# Changing a minibinder against a GxxExxY protein

The target is a GxxExxY protein from Candidatus Berkelbacteria.

Target sequence: MHNINKLSFRLIGLIYLVYNRLQYGHKEKIYQQAFEQLLLKEKNCYYKELYCPIKFEEKVVGRYYLDFLIDKKIVVELKVADDIYPKHIKQVLNYLKARSIKLGLIFAVSKDSVKIKRLINT

Starting binder: MEVEELLEEVKELSEEPDDIEEAFEFYDEVGKSGVKSLINLAKSVLEGNSDLNREEKIYILAAILNILKKNDIPEKDKKKILSIVKETIEKLKQ

Computed backbone of the complex, before any changes:
Amino acid sequence: MHNINKLSFRLIGLIYLVYNRLQYGHKEKIYQQAFEQLLLKEKNCYYKELYCPIKFEEKVVGRYYLDFLIDKKIVVELKVADDIYPKHIKQVLNYLKARSIKLGLIFAVSKDSVKIKRLINT
Amino acid sequence: MEVEELLEEVKELSEEPDDIEEAFEFYDEVGKSGVKSLINLAKSVLEGNSDLNREEKIYILAAILNILKKNDIPEKDKKKILSIVKETIEKLKQ
Repeated sequence: MHNINKLSFRLIGLIYLVYNRLQYGHKEKIYQQAFEQLLLKEKNCYYKELYCPIKFEEKVVGRYYLDFLIDKKIVVELKVADDIYPKHIKQVLNYLKARSIKLGLIFAVSKDSVKIKRLINT
Repeated sequence: MEVEELLEEVKELSEEPDDIEEAFEFYDEVGKSGVKSLINLAKSVLEGNSDLNREEKIYILAAILNILKKNDIPEKDKKKILSIVKETIEKLKQ
């Protein structure tokens, strides 16, 4: 689906712009706020701080938050980490499935690179 | 010119070559951030550090080549970037 590939390609460009301008060494929230400013500049529609309940037998027993849902098509999660771990992958996939969102991108900002994990809800 | 020839080769790999032009605006700022930024971007496509699909790799390669075409990059750094780009192109042909 080429429209979602264009959106993902543009989001990748935005995270590299954030990384290049800020460099490594900031708290995760700083990268999130810079990325949000670029979304506003590009006039993307987005939701932030996506509520993700953890349920056991229909009761909420915990929660976490994902960073962005962009144009109702792509979930984006920004991390300051050397790698992308199974915990992060599971959290994003659970949200994709629960909300019928097709694609998730996890961006891991490290000292030497940005790593990108692509997650598809089948 | 080698950069221009590689750019045309990358465009021929794309299923949507007319969409490549949209990539250039976002990535021009990466070129203005300096050579280190270009090398980091090229490595993200080549080394498999990122889980990019084929078309994303093609768009990023084209953006890198367009930056090299439009900017005066020191020859040593340009050769390093082109080495990464050429290796990635060969992998995409497989």

All structures and binding outcomes here are computer predictions, not measurements.

## Asp19Arg, Phe26Asp and Glu56Tyr

Q: How does the starting binder, our first parent, take these three changes?

A: The calculation strongly disfavors them and finds no reliable pose. In the parent, Asp19 and Glu56 form salt bridges with target Lys6 and Arg118, while Phe26 rests against target Arg10, Leu14 and Glu42. Losing both acids and the ring could each contribute.

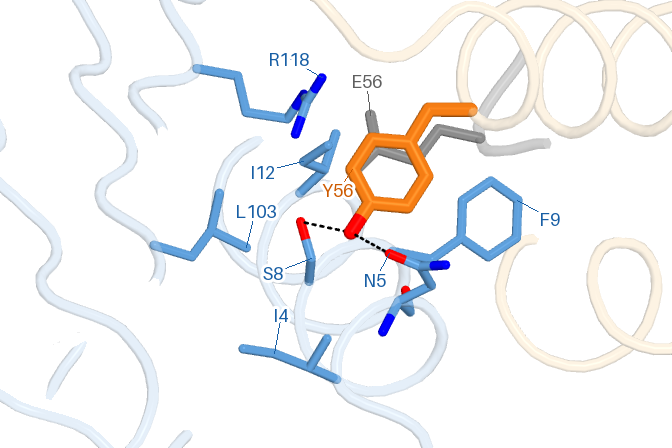
Glu56Tyr near target Ser8 and Arg118, with the old side chain gray, the new one orange and target residues blue. In every panel, a dashed line is a polar contact in that particular model; only those that persist from model to model count as bonds in the text.

## Asn40Ser, Asp51Asn and Asn53Ser

Q: What do polar swaps in helix 3 and the following loop do?

A: They bring a large predicted gain and give a new parent. Asn40 only grazed the target, whereas the smaller Ser40 hydrogen-bonds to target Tyr16 and the Val114 backbone. Asn51 gives up a salt bridge with target Lys117 and bonds to the backbone of target Arg118. Ser53 keeps a bond to target Asn5. The credit cannot be divided.

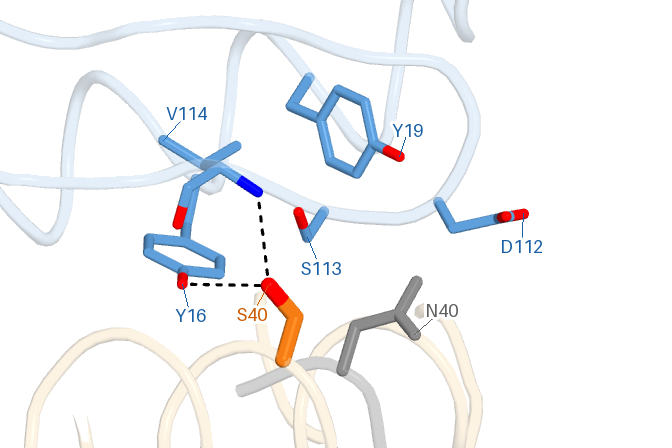
Asn40Ser beside target Tyr16, Ser113 and Val114.

## Ser40Ile and Leu41Trp

Q: How does helix 3 handle two larger side chains?

A: A much weaker binder is expected. Ile40 has no hydroxyl and loses serine's hydrogen bonds, while Trp41 still leans on target Tyr16 but drops a backbone bond to it. Lost bonds and crowding are both plausible causes.

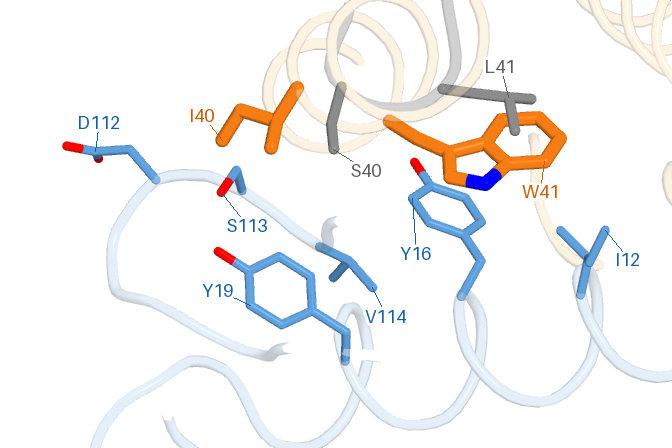
Ser40Ile and Leu41Trp around target Tyr16 and Val114.

## Ala23Met, Glu55His and Tyr59Val

Q: What follows from changing helices 2 and 4 together?

A: The modelled interaction gets much weaker. All three new residues touch target Phe9, but His55 loses glutamate's hydrogen bonds to target Asn3 and Asn5, and Val59 no longer reaches target Asn5 or Lys6. No single cause is isolated.

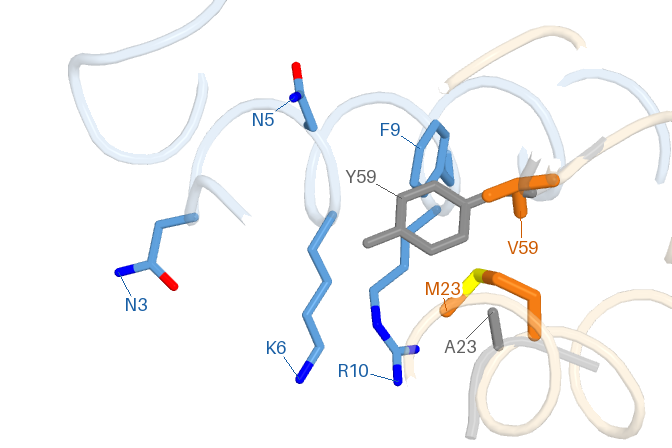
Tyr59Val and Ala23Met near target Lys6 and Phe9.

## Ser50Gly

Q: What happens when this loop residue loses its side chain?

A: The predicted loss is large. The backbone bond to target Arg118 survives, so local contacts do not explain it. Glycine's flexibility may make the loop harder to hold in place.

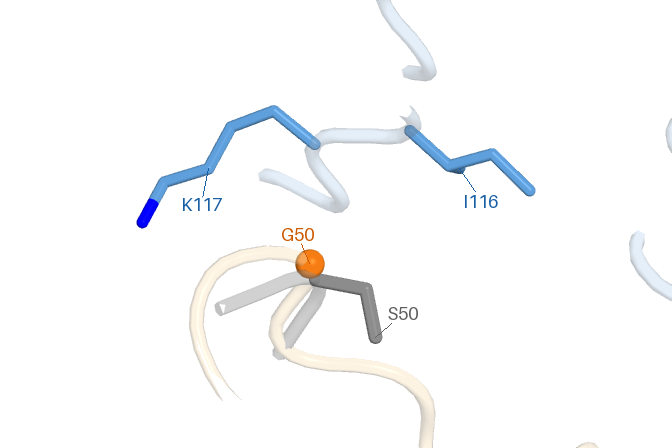
Ser50Gly beside target Ile116 and Lys117.

## Leu41Tyr and Leu52Tyr

Q: How do tyrosines compare with these two leucines?

A: They are heavily disfavored by the calculation. The pose shifts, and Tyr41 merely brushes target Tyr16, which leucine sat against. Tyr52 retains contact with target Arg118. The rings may not fit the original arrangement.

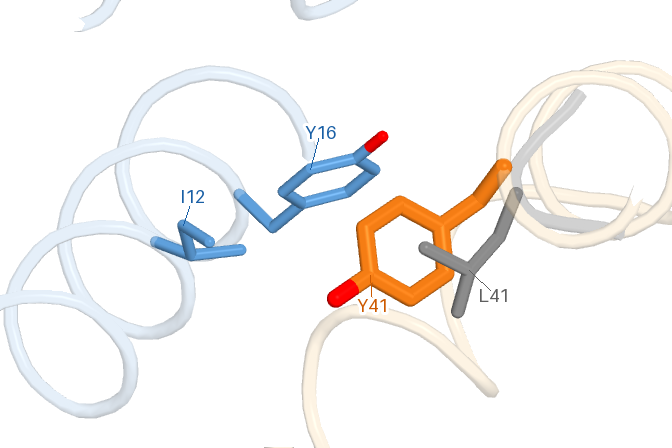
Leu41Tyr near target Ile12 and Tyr16, with the old binder overlaid on the new pose.

## Val45Trp, Glu56Asn and Tyr59Trp

Q: What comes of two tryptophans and an amide in helices 3 and 4?

A: This variant is expected to bind far more weakly. Trp45 extends valine's contact with target Ile116 to Ile12 and Tyr16, and Trp59 stays on target Phe9. Neutral Asn56, however, loses the salt bridge to target Arg118, which may outweigh the added contact.

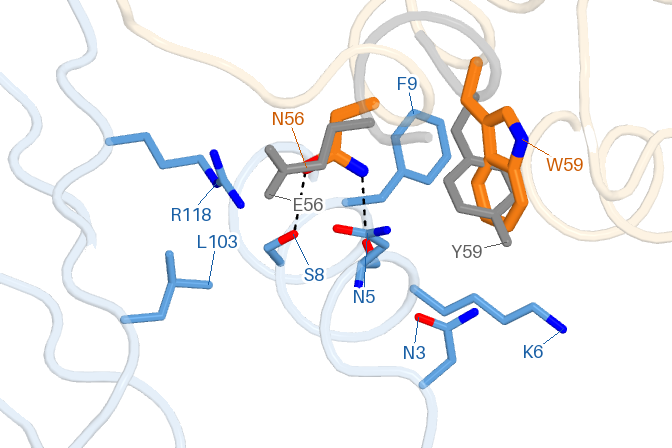
Glu56Asn and Tyr59Trp near target Ser8, Phe9 and Arg118.

## Phe26Tyr and Leu52Asp

Q: How does the parent respond to more polarity in helix 2 and the loop?

A: A large loss is predicted. The pose moves: Tyr26 leaves target Gly13, Leu14 and Glu42, and Asp52 touches target Ile120 instead of Arg118. Either site may prefer a nonpolar side chain.

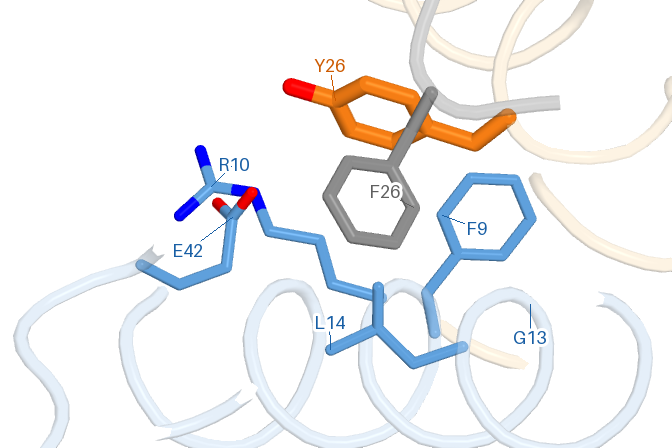
Phe26Tyr near target Phe9, Arg10 and Leu14.

## Leu41Lys, Ile60Leu and Ala63Ser

Q: What is the effect of replacing three nonpolar helix residues?

A: The calculation strongly disfavors this variant and cannot place it confidently. In the parent, Leu41 meets target Tyr16, while Ile60 and Ala63 meet target Phe9. Added charge or polarity may suit these aromatic surfaces poorly.

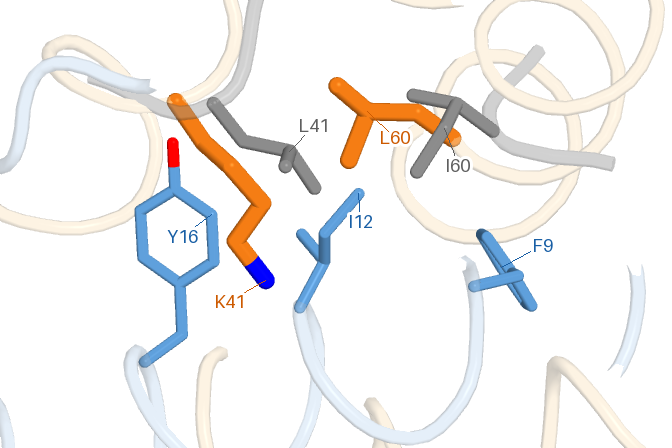
Leu41Lys and Ile60Leu with target Phe9, Ile12 and Tyr16.

## Ser37Ala and Tyr59Leu

Q: What happens when helices 3 and 4 each lose a hydroxyl?

A: The modelled interaction gets stronger, and this becomes the parent. Ala37 replaces a hydrogen bond to target Asn20 with simple packing. Leu59 keeps only target Phe9 among tyrosine's partners. Elsewhere, binder Ser44 and Ser50 settle against target Ile116, so the benefit may be indirect.

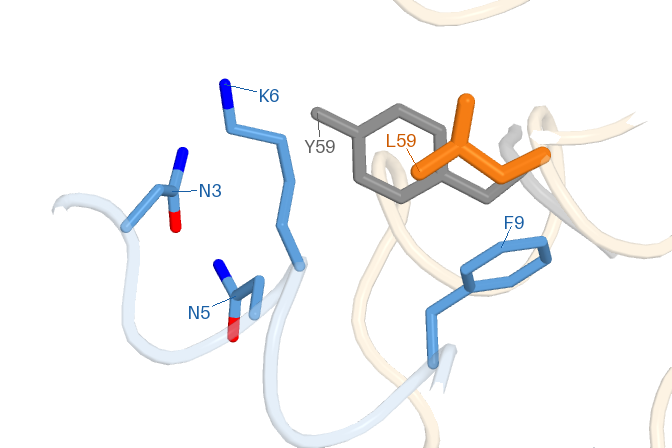
Tyr59Leu near target Asn5, Lys6 and Phe9.

## Asn49Gln and Ile60Gln

Q: How do glutamines fare in the loop and helix 4?

A: The result is a predicted loss. Gln49 preserves a backbone bond to target Lys117, but Gln60 keeps target Phe9 while losing Ile12. This greasy patch probably suits isoleucine better than an amide.

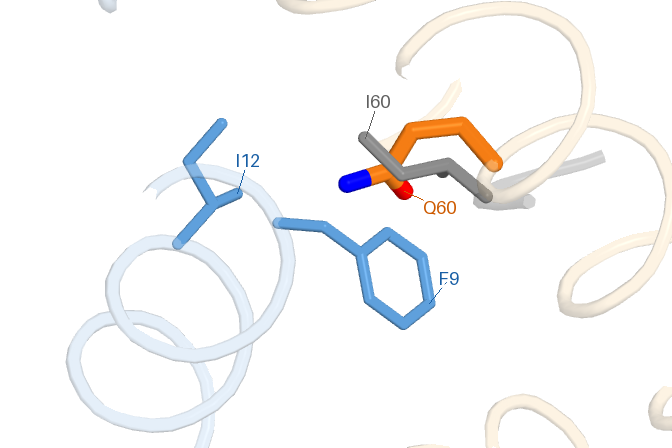
Ile60Gln beside target Phe9 and Ile12.

## Asp19Gln and Ala37Asn

Q: What do amides do at these two helix positions?

A: They are expected to weaken binding. Gln19 exchanges the salt bridge with target Lys6 for a hydrogen bond. Asn37 adds a bond to target Asn20 and touches target Tyr19, perhaps too little to repay the lost charge pair.

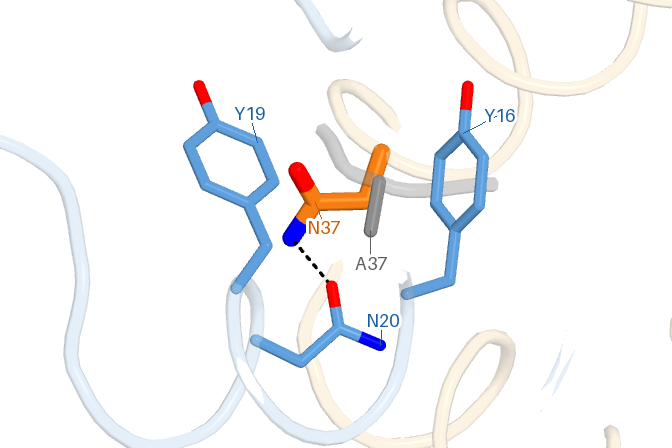
Ala37Asn near target Tyr19 and Asn20.

## Ser50Trp

Q: How does the loop take the largest side chain?

A: The predicted loss is large, and no dependable pose emerges. Ser50 lies against target Ile116 and shares a backbone bond with target Arg118. Tryptophan may be too bulky for that close approach.

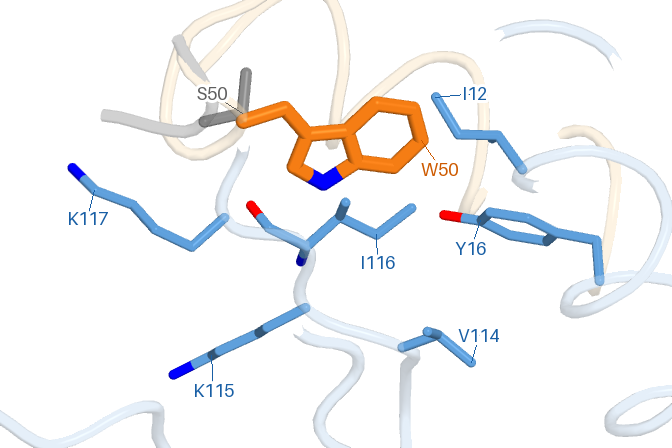
Ser50Trp near target Lys115, Ile116 and Lys117.

## Ser50Tyr and Glu55Asp

Q: What about tyrosine there, with a shorter acid in helix 4?

A: The modelled interaction weakens sharply. Tyr50 keeps serine's contacts and adds target Lys115, but binder Ser40 and Ser44 lose packing on the same strand, as if wedged away. Asp55 loses the bonds to target Asn3 and Asn5. Either change could be responsible.

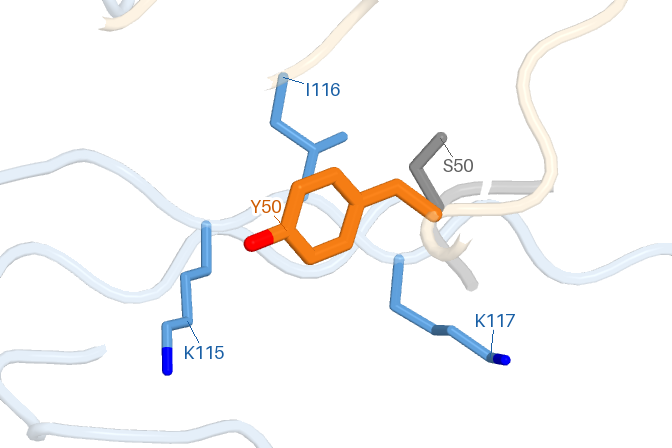
Ser50Tyr alongside target Lys115 and Ile116.

## Val30Leu

Q: What does one extra carbon do in helix 2?

A: It is favored by the calculation, and the variant becomes the parent. Val30 offered a backbone bond to target Asn20, whereas Leu30 lies against both Asn20 and Tyr16. Its longer reach likely fills space along the target helix.

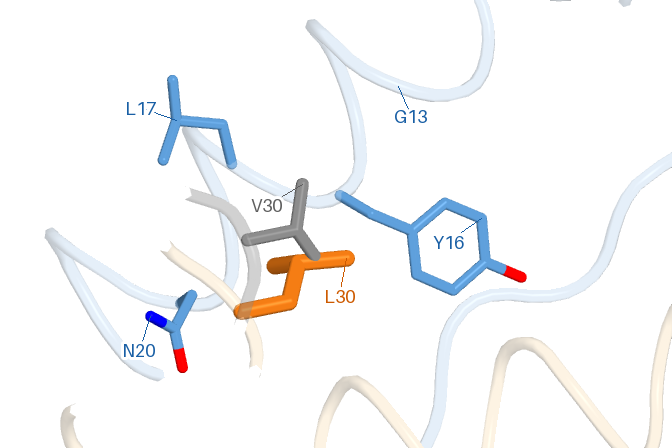
Val30Leu near target Tyr16 and Asn20.

## Asn51Leu

Q: How does a similarly sized nonpolar residue serve in the loop?

A: A far weaker binder is expected. Asn51 hydrogen-bonds to the backbone of target Arg118, which leucine's side chain cannot do, and Leu51 touches target Lys117 instead. Binder Leu52 and Ser53 also lose contacts, suggesting that the amide anchors the loop.

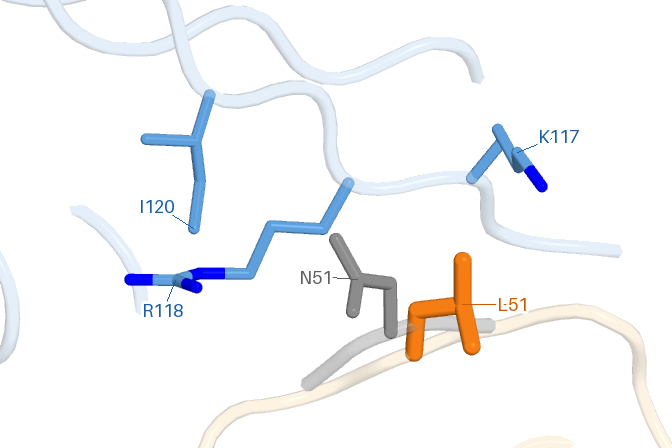
Asn51Leu beside target Lys117 and Arg118.

## Glu55Gln

Q: What happens when this helix 4 residue loses its charge?

A: Predicted binding is about the same, and the parent stays. Gln55 loses the bond to target Asn3 but still bonds to and touches target Asn5. The charge seems dispensable.

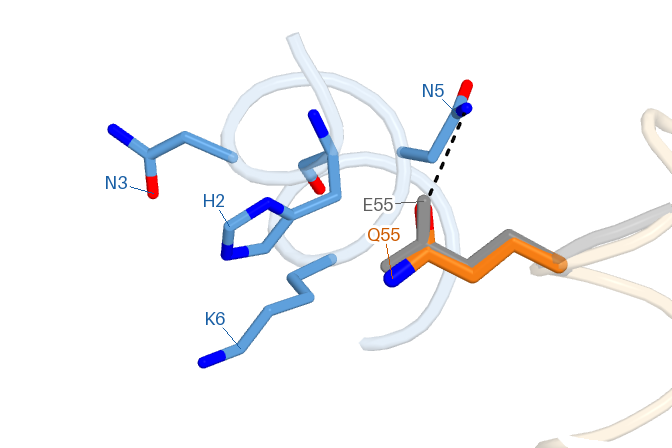
Glu55Gln near target Asn3 and Asn5.

## The resulting design

The best design carries Val30Leu, Ser37Ala, Asn40Ser, Asp51Asn, Asn53Ser and Tyr59Leu. It is expected to bind much more strongly than the starting binder, with a confidently modelled interface.

Final binder: MEVEELLEEVKELSEEPDDIEEAFEFYDELGKSGVKALISLAKSVLEGNSNLSREEKILILAAILNILKKNDIPEKDKKKILSIVKETIEKLKQ

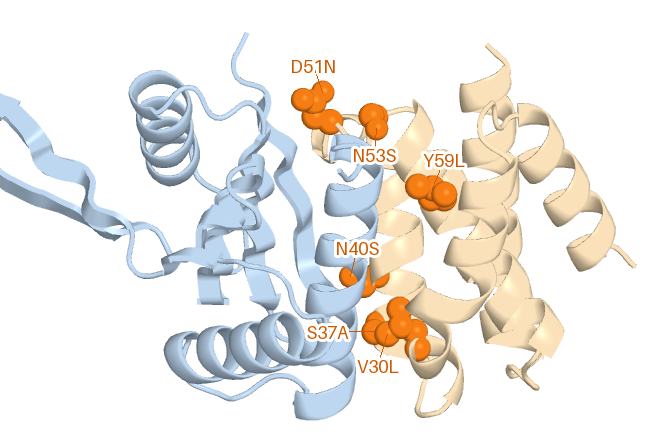
The final complex, with the target pale blue, the binder pale orange and changed side chains as orange spheres.

## What this target wants

Along the target's helix, the predictions favor nonpolar binder residues: Leu59 and Ile60 on Phe9, Phe26 on Arg10 and Leu14, Leu30 and Leu41 on Tyr16, and Ala37 on Asn20.

Along the target's strand, they favor compact polar binder residues: Ser40 bonding to the Val114 backbone, Ser50 against Ile116, and Asn51 bonding to the Arg118 backbone. The favored designs also keep binder Asp19 and Glu56 paired with target Lys6 and Arg118, while binder position 55 accepts glutamate or glutamine.

The predictions argue against glycine or tryptophan at binder position 50 and leucine at 51. Bulk at 40 or 41, added polarity at 26 or 60, and removal of the acids at 19 or 56 also look unpromising, though these were only tried alongside other changes.